# Nanobody variants against a Piscirickettsiaceae DNA-binding domain protein

Target sequence: MTDSTNFKKIWCMVKKIPSGRVSTYGEIARMSGLPRRARLVGTALRAAPAEFDLPWHRVINAQGKISFAIDSERFKQQKALLQEEGVVFRAGVIKLEDFAWKESCDELLWRV

Starting nanobody sequence: QLQLVESGGGLVQPGGSLRLSCAASGFTSDAPFDAWVRQPHGKGLEYIATISTVIDFTYYSDSVKGRFTISRDNAKNTLYLQMNSLKPEDTAMYYCAKTDGYIGGTYTLDYKGQGTQVTVSS

Backbone model:
Amino acid sequence: MTDSTNFKKIWCMVKKIPSGRVSTYGEIARMSGLPRRARLVGTALRAAPAEFDLPWHRVINAQGKISFAIDSERFKQQKALLQEEGVVFRAGVIKLEDFAWKESCDELLWRV
Amino acid sequence: QLQLVESGGGLVQPGGSLRLSCAASGFTSDAPFDAWVRQPHGKGLEYIATISTVIDFTYYSDSVKGRFTISRDNAKNTLYLQMNSLKPEDTAMYYCAKTDGYIGGTYTLDYKGQGTQVTVSS
């Protein structure tokens, strides 16, 4: 069973992703102090109360793709939200070198 | 396969109390939220109370906040709604549901049953 503390860490990290940037499930897990728990990130996003207004759409897979089925309503919703923020898809892929969120202030803490 | 069966409705006077139950049977759902939803006759559905299955979180609509309490008994796989200080405007069909939160609903497997009627009347 998933620890509620771990969900809160993940939600806090996802909130930090700037508009127009993306992160991956694996990178969010790592930054949340939960390395190798990428699947837990997906579970946490589904469990976020609607009132949190979490920017779940900014989390994609390691291949630079939206994880939902391409013809699903959630795929369309996530793609539209990202495009509204200026994220570009080429053949269904977001070029991570252009759009990945890069840590700045948290890197100093992690490099002790 | 997952079935949700609501019970505990009835006729009650204003100011009275009722406790609704929702028994789940069949295979269990991994939906992260349980909810109570009501539908007054001829009107749309209103989500009135939500409880997380994984964190300590509850939500109540303004229409019921302070009067209703959602709870869950995991051992019995049963969801409850304690309704106090009932008003005529609480008259509705009440359903339990399983839902995903903000991403919306994709793991709501057998989301509501036939419902249980609550009538608040003199």

The target is a methylated-DNA-[protein]-cysteine S-methyltransferase DNA binding domain-containing protein from Piscirickettsiaceae. The binder is a 122-residue nanobody, numbered sequentially rather than by an antibody scheme. All structures and binding effects here are computed predictions, not experimental measurements.

The site centres on target residues Arg46 to Glu51, where a short Ala48–Pro49 loop links helical segments, giving a small nonpolar surface with a charge at each end. In the binder's CDR1, Asp30 forms a salt bridge with target Arg46, while Pro32 and Phe33 cover target Arg46 to Pro49. In CDR2, Val54 and Ile55 meet the target's N-terminal helix, and Phe57 and Tyr59 rest on target Pro49 and Glu51, respectively. In CDR3, Asp100 also pairs with target Arg46, while Tyr102 and Ile103 lie against target Trp56.

All mutations are in the binder. Each step is built on and compared with the running best, initially the starting design.

## Step 1: Pro32 to Leu and Asp100 to Glu

With Pro32 to Leu and Asp100 to Glu, the predicted association with the target deteriorates. Originally, binder Pro32 lies against target Arg46 and Ala47, and Asp100 pairs with that arginine. The variant cannot be placed reliably. Leucine may loosen a loop that proline stiffens, or the longer glutamate may misplace its charge, but the effects cannot be separated. Neither is kept.

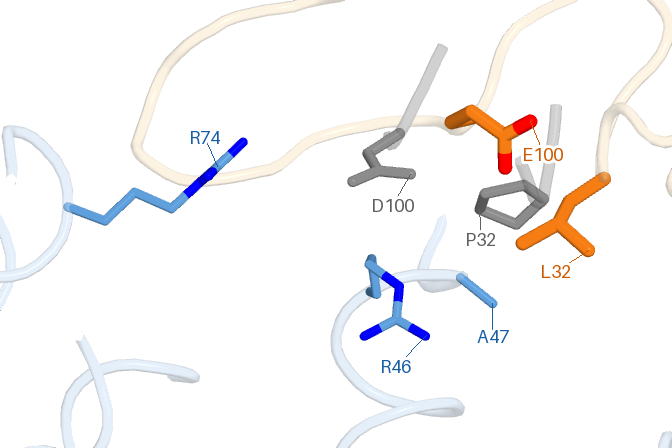
Pro32 to Leu and Asp100 to Glu near target Arg46, Ala47 and Arg74, with old side chains gray, new ones orange and target residues blue. The close-ups each come from a single predicted structure, whose polar contacts are dashed; some don't hold up in repeat predictions, and the text doesn't count them.

## Step 2: Tyr102 to Gly

Were the binder to take on Tyr102 to Gly, the expected result would be a loss of binding. The tyrosine touches target Ala50 and Trp56, and its backbone hydrogen-bonds to that of target Ala48. With glycine, no dependable pose emerges, perhaps because it removes packing surface and makes the loop more flexible. Tyrosine stays.

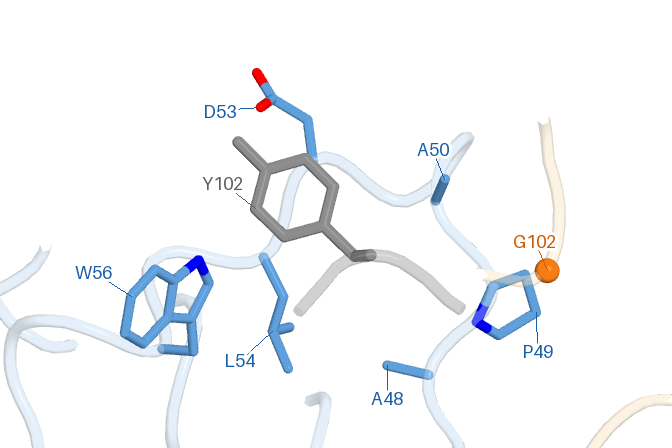
Tyr102 to Gly, laid onto the earlier pose, beside target Ala48, Ala50 and Trp56.

## Step 3: Ile103 to Glu

In terms of predicted binding, Ile103 to Glu falls behind the running best. Isoleucine sits against target Trp56 and Arg74, while the variant's placement is uncertain. Glutamate could in principle pair with the arginine, but partly burying a charge beside tryptophan probably costs more than it returns. The starting design stands.

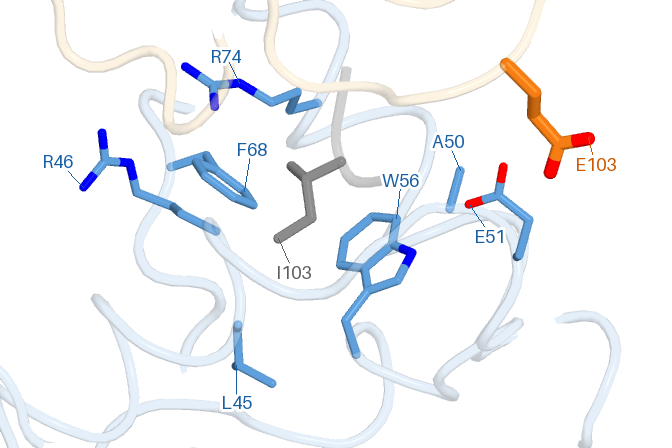
Ile103 to Glu, superimposed on the earlier pose, with target Trp56, Phe68 and Arg74.

## Step 4: Phe33 to Trp and Tyr59 to Trp

With Phe33 to Trp and Tyr59 to Trp, the modelled association weakens. Binder Phe33 covers target Ala47, Ala48 and Pro49, and binder Tyr59 leans on target Glu51. The double mutant has no trustworthy pose. The larger indole may fit poorly at either position, and both mutations are dropped.

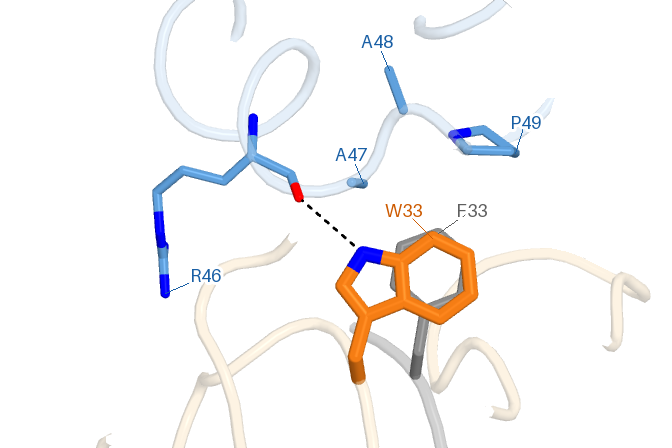
Phe33 to Trp beside target Arg46, Ala47, Ala48 and Pro49.

## Step 5: Phe57 to Tyr

Were the binder to adopt Phe57 to Tyr, the predicted result would be improved binding. Phenylalanine contacts only target Pro49. Tyrosine preserves that contact, reaches target Phe52 and hydrogen-bonds to target Glu51. Its hydroxyl appears to suit this boundary between nonpolar surface and an acidic side chain. Tyr57 enters the running best.

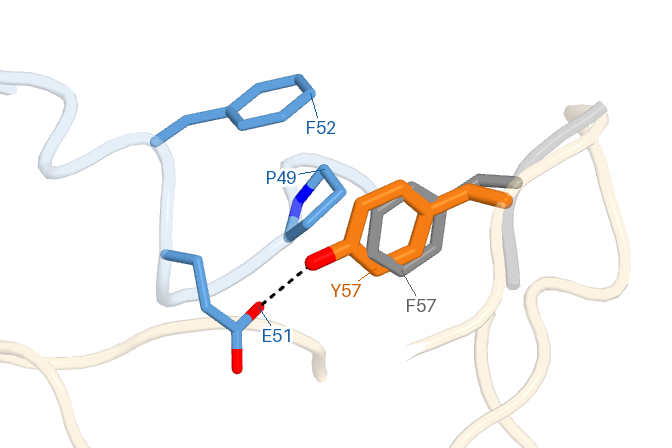
Phe57 to Tyr with target Pro49, Glu51 and Phe52.

## Step 6: Tyr102 to Thr and Ile103 to Phe

In computed binding, Tyr102 to Thr with Ile103 to Phe improves on the running best. In the current model, binder Tyr102 lies against target Leu45, Arg46 and Trp56, and binder Ile103 against target Arg74 and Gln77. Afterwards, the threonine touches target Leu45 and Ala48, with a backbone hydrogen bond to the latter, and the phenylalanine spans target Arg46, Trp56, Phe68 and Arg74. Binder Tyr107 also gains contact with target Glu51.

The smaller threonine may make room for the new ring to reach the target's aromatic residues, although neither mutation can be credited alone. Both carry forward.

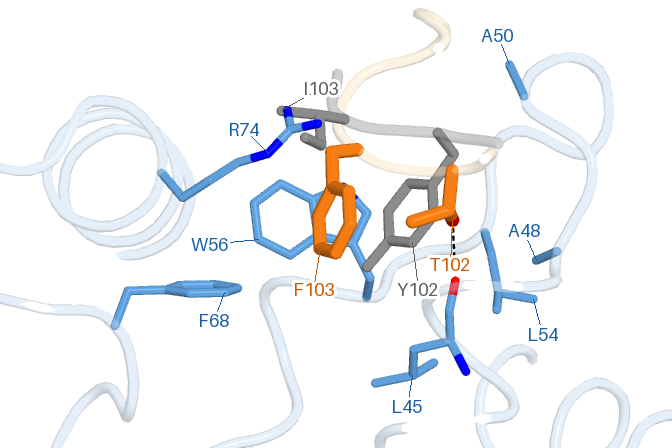
Tyr102 to Thr and Ile103 to Phe among target Leu45, Ala48, Trp56, Phe68 and Arg74.

## Step 7: Gly101 to Leu

With Gly101 to Leu, the predicted association deteriorates sharply. The glycine's backbone hydrogen-bonds to that of target Arg46, whereas the leucine variant finds no convincing placement. This close approach may depend on a loop shape that glycine adopts most easily. Glycine is retained.

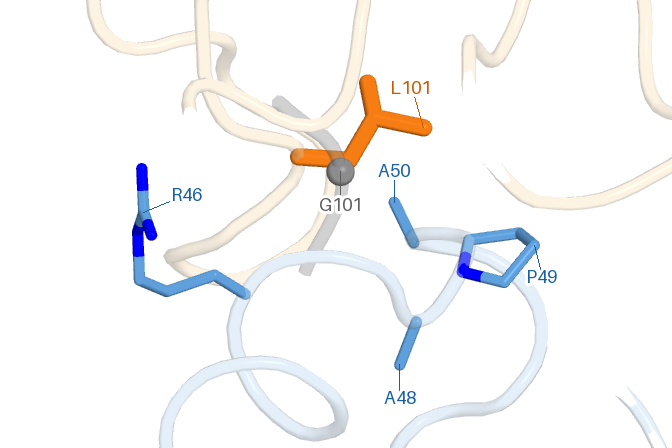
Gly101 to Leu near target Arg46, Ala48, Pro49 and Ala50.

## Step 8: Phe33 to Leu and Ile55 to Phe

Taking on Phe33 to Leu and Ile55 to Phe would bring a large predicted loss of binding. Where binder Phe33 covers target Ala47 through Pro49, leucine only grazes the two ends of that stretch. At position 55, phenylalanine meets target Ser4, Lys8 and Trp11, just as isoleucine does in the running best. Thinner packing at 33 and extra bulk at 55 could both contribute. Neither is kept.

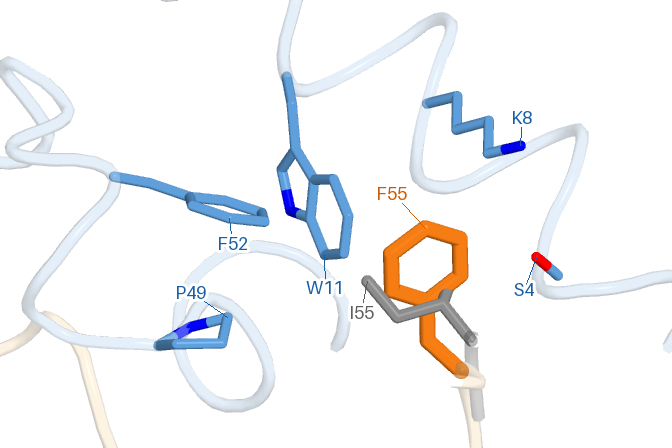
Ile55 to Phe beside target Ser4, Lys8 and Trp11.

## Step 9: Thr108 to Gly

For modelled binding, Thr108 to Gly is a major setback from the running best. Threonine hydrogen-bonds to target Arg74, and without it the binder's position is uncertain. Losing that bond, loosening CDR3, or both could account for the result. Threonine stays.

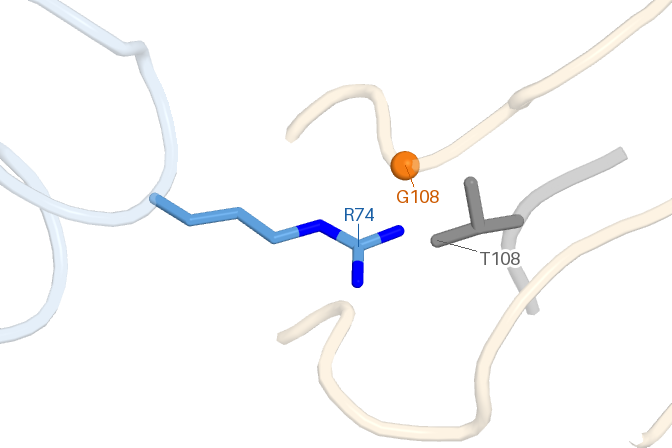
Thr108 to Gly with target Arg74.

## Step 10: Gly105 to Trp

With Gly105 to Trp, the computed association becomes much weaker. Glycine only brushes target Ala50 and Asp53, and the variant yields no reliable complex. Light contact need not mean spare room: the loop may need a small, flexible residue to turn here. The mutation is dropped.

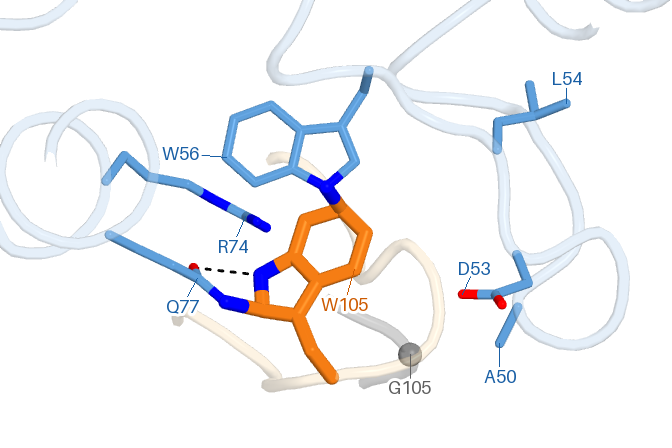
Gly105 to Trp near target Ala50, Asp53 and Trp56.

## Step 11: Tyr59 to Arg

Were the binder to carry Tyr59 to Arg, binding would be expected to decline. Both side chains lie against target Glu51, and arginine adds a salt bridge to it. However, binder Tyr107 loses its hydrogen bond to that glutamate and its contact with target Ala50, while binder Tyr57 shifts its packing from target Phe52 to Glu51. The new charge pair seems to disturb more than it supplies, so tyrosine remains.

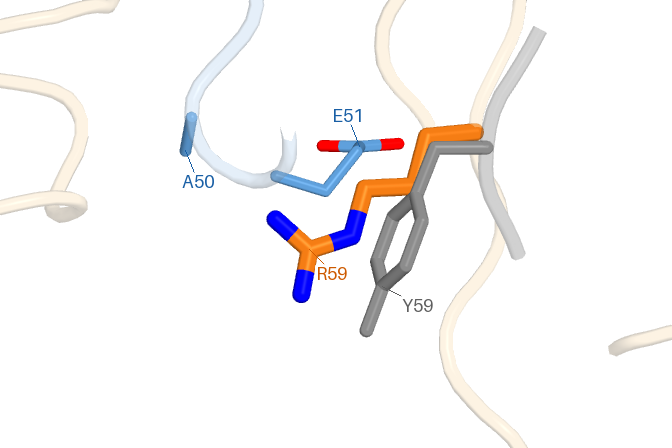
Tyr59 to Arg beside target Ala50 and Glu51.

## Step 12: Tyr57 to Phe and Tyr59 to Trp

In predicted binding, Tyr57 to Phe with Tyr59 to Trp falls far below the running best. Both tyrosines engage target Glu51, the first by a hydrogen bond and the second by packing. The variant cannot be positioned with confidence. The missing hydroxyl at 57 and the larger ring at 59 are both plausible causes, and both tyrosines stay.

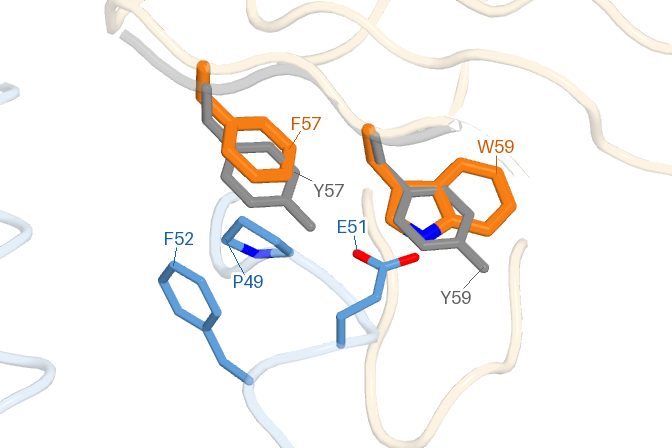
Tyr57 to Phe and Tyr59 to Trp, overlaid on the earlier pose, with target Pro49, Glu51 and Phe52.

## Step 13: Tyr57 to Leu and Asp100 to Ile

With Tyr57 to Leu and Asp100 to Ile, the modelled association worsens greatly. Leucine cannot reproduce the tyrosine's hydrogen bond to target Glu51 or its ring contacts with target Pro49 and Phe52. Isoleucine cannot form the aspartate's salt bridge with target Arg46. No credible pose results, and each mutation's share is unknown. Both are discarded.

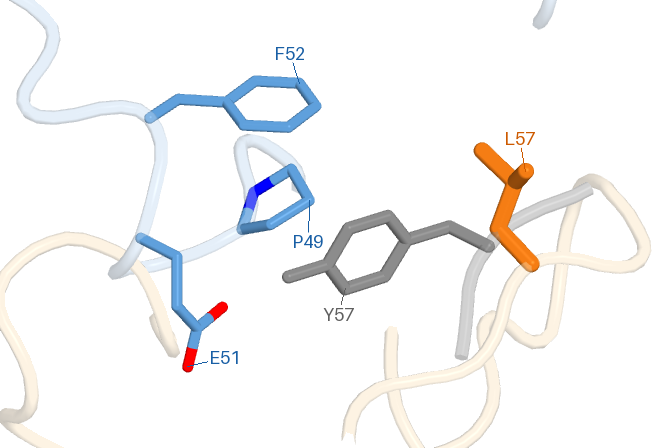
Tyr57 to Leu, laid onto the earlier pose, near target Pro49, Glu51 and Phe52.

## Step 14: Ile55 to Thr and Gly105 to Leu

Adopting Ile55 to Thr and Gly105 to Leu would cause a severe predicted loss of binding. Binder Ile55 rests on target Ser4, Lys8 and Trp11, and binder Gly105 skims target Ala50 and Asp53. The variant's contacts are unresolved. Threonine offers less nonpolar surface, and leucine adds bulk where tryptophan also fares badly, so either may be responsible. The running best is unchanged.

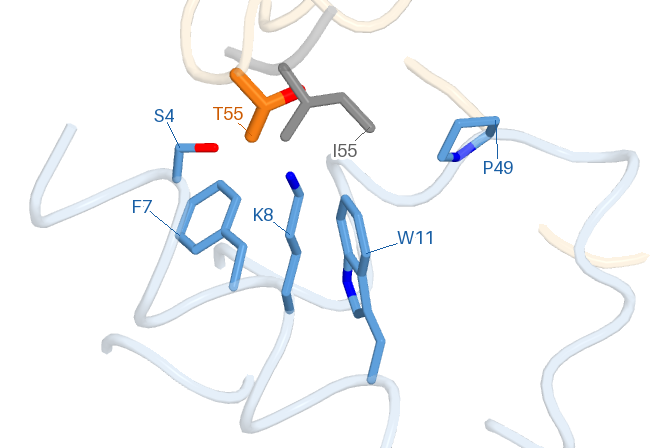
Ile55 to Thr with target Ser4, Phe7, Lys8 and Trp11.

## Step 15: Phe33 to Leu

In terms of computed binding, Phe33 to Leu alone is a step backward. Leucine keeps contact with target Pro49 but gives up target Ala47 and Ala48, suggesting that a flat ring covers this stretch better. The loss is smaller than in step 8, so Ile55 to Phe probably adds its own penalty there. Binder Phe33 stays.

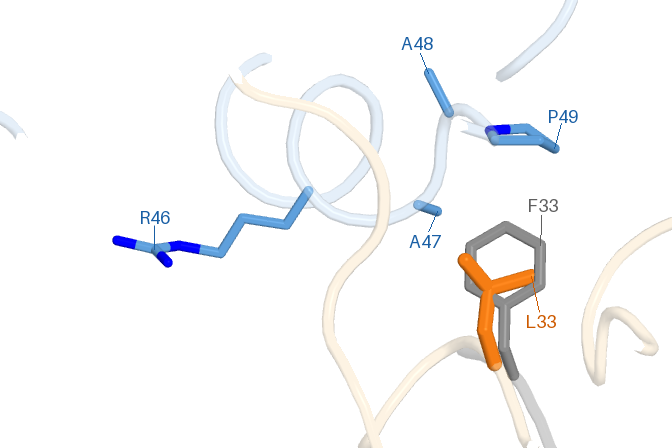
Phe33 to Leu beside target Ala47, Ala48 and Pro49.

## Step 16: Asp100 to Gln

With Asp100 to Gln, the predicted association improves. Glutamine still lies against target Arg46 but lacks the aspartate's salt bridge. Binder Asp30 also loses its salt bridge to that arginine, binder Pro32 its packing there, and binder Thr102 its backbone bond to target Ala48. In exchange, binder Phe103 reaches target His57 and Gln78, and binder Tyr107 reaches target Pro49.

A neutral side chain may let CDR3 settle into packing that outweighs the lost polar contacts. Gln100 carries forward.

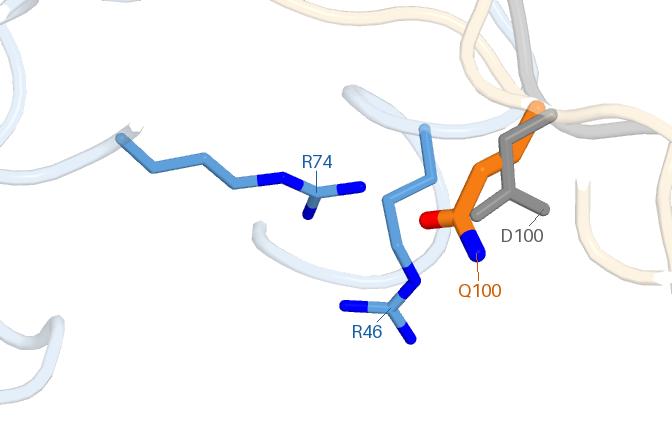
Asp100 to Gln with target Arg46 and Arg74.

## Step 17: Tyr57 to Phe

Were the binder to take on Tyr57 to Phe alone, the expected loss of binding would be large. Tyrosine touches target Pro49 and Phe52 and hydrogen-bonds to target Glu51, while the variant has no reliable placement. Only the hydroxyl differs, which, together with step 5, points to the value of that bond. Tyrosine is kept.

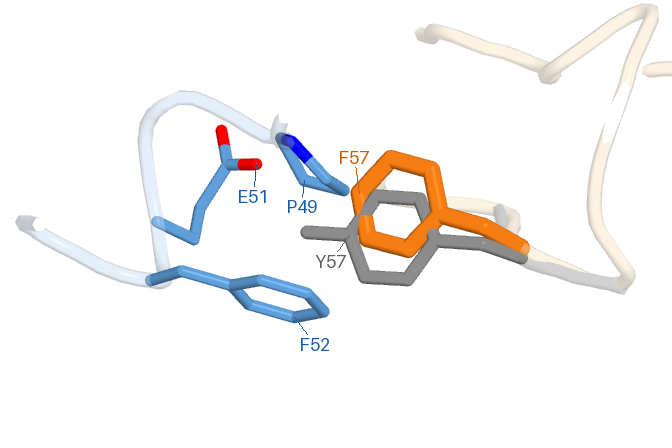
Tyr57 to Phe, superimposed on the earlier pose, beside target Pro49, Glu51 and Phe52.

## Step 18: Gly101 to Gln

In modelled binding, Gly101 to Gln ranks far behind the running best. Glutamine keeps glycine's backbone bond to target Arg46, adds packing against target Arg46 and Ala50, and hydrogen-bonds to the backbone of target Ala48. Binder Tyr57 also gains packing against target Glu51.

Yet binder Phe103 loses target His57 and Gln78, and binder Tyr107 loses target Pro49, the very contacts gained in step 16. As with leucine, a side chain here may keep CDR3 from its preferred shape. Glycine stays.

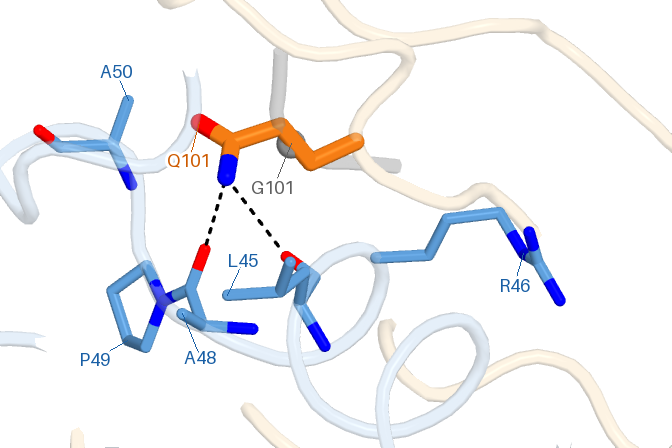
Gly101 to Gln near target Arg46, Ala48 and Ala50.

## The overall best design

The best design combines Phe57 to Tyr, Asp100 to Gln, Tyr102 to Thr and Ile103 to Phe. Its predicted binding is far better than the starting design's, although the modelled interface is only moderately confident.

Final sequence: QLQLVESGGGLVQPGGSLRLSCAASGFTSDAPFDAWVRQPHGKGLEYIATISTVIDYTYYSDSVKGRFTISRDNAKNTLYLQMNSLKPEDTAMYYCAKTQGTFGGTYTLDYKGQGTQVTVSS

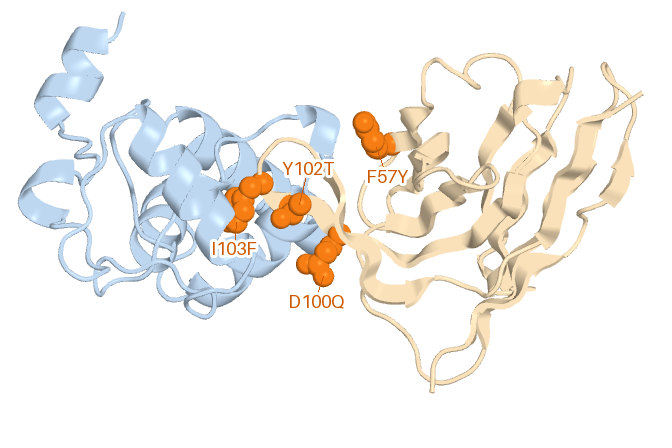
The final complex, with the target pale blue, the binder pale orange and side chains that differ from the start as orange spheres.

## What this target wants from a binder

The predictions favor aromatic side chains around target Ala47 to Phe52. Binder position 33 prefers phenylalanine to leucine, and position 57 prefers tyrosine, apparently for its hydrogen bond to target Glu51. Binder Tyr59 and Tyr107 engage the same glutamate, while binder Val54 and Ile55 supply aliphatic contact with the target's N-terminal helix.

In CDR3, they favor Phe103, introduced together with Thr102, against the patch formed by target Trp56, His57, Phe68, Arg74, Gln77, Gln78 and Leu81. Around it, the binder does best with neutral glutamine at 100, glycine at 101 and 105, and threonine at 108 bonding to target Arg74.

The predictions argue against enlarging those glycines, putting glutamate at 103, reducing 102 or 108 to glycine, or removing the hydroxyl at 57. Salt bridges alone are a poor guide here: predicted binding falls when position 59 gains one and rises when position 100 loses one, so each mutation needs judging by its effect on the whole interface.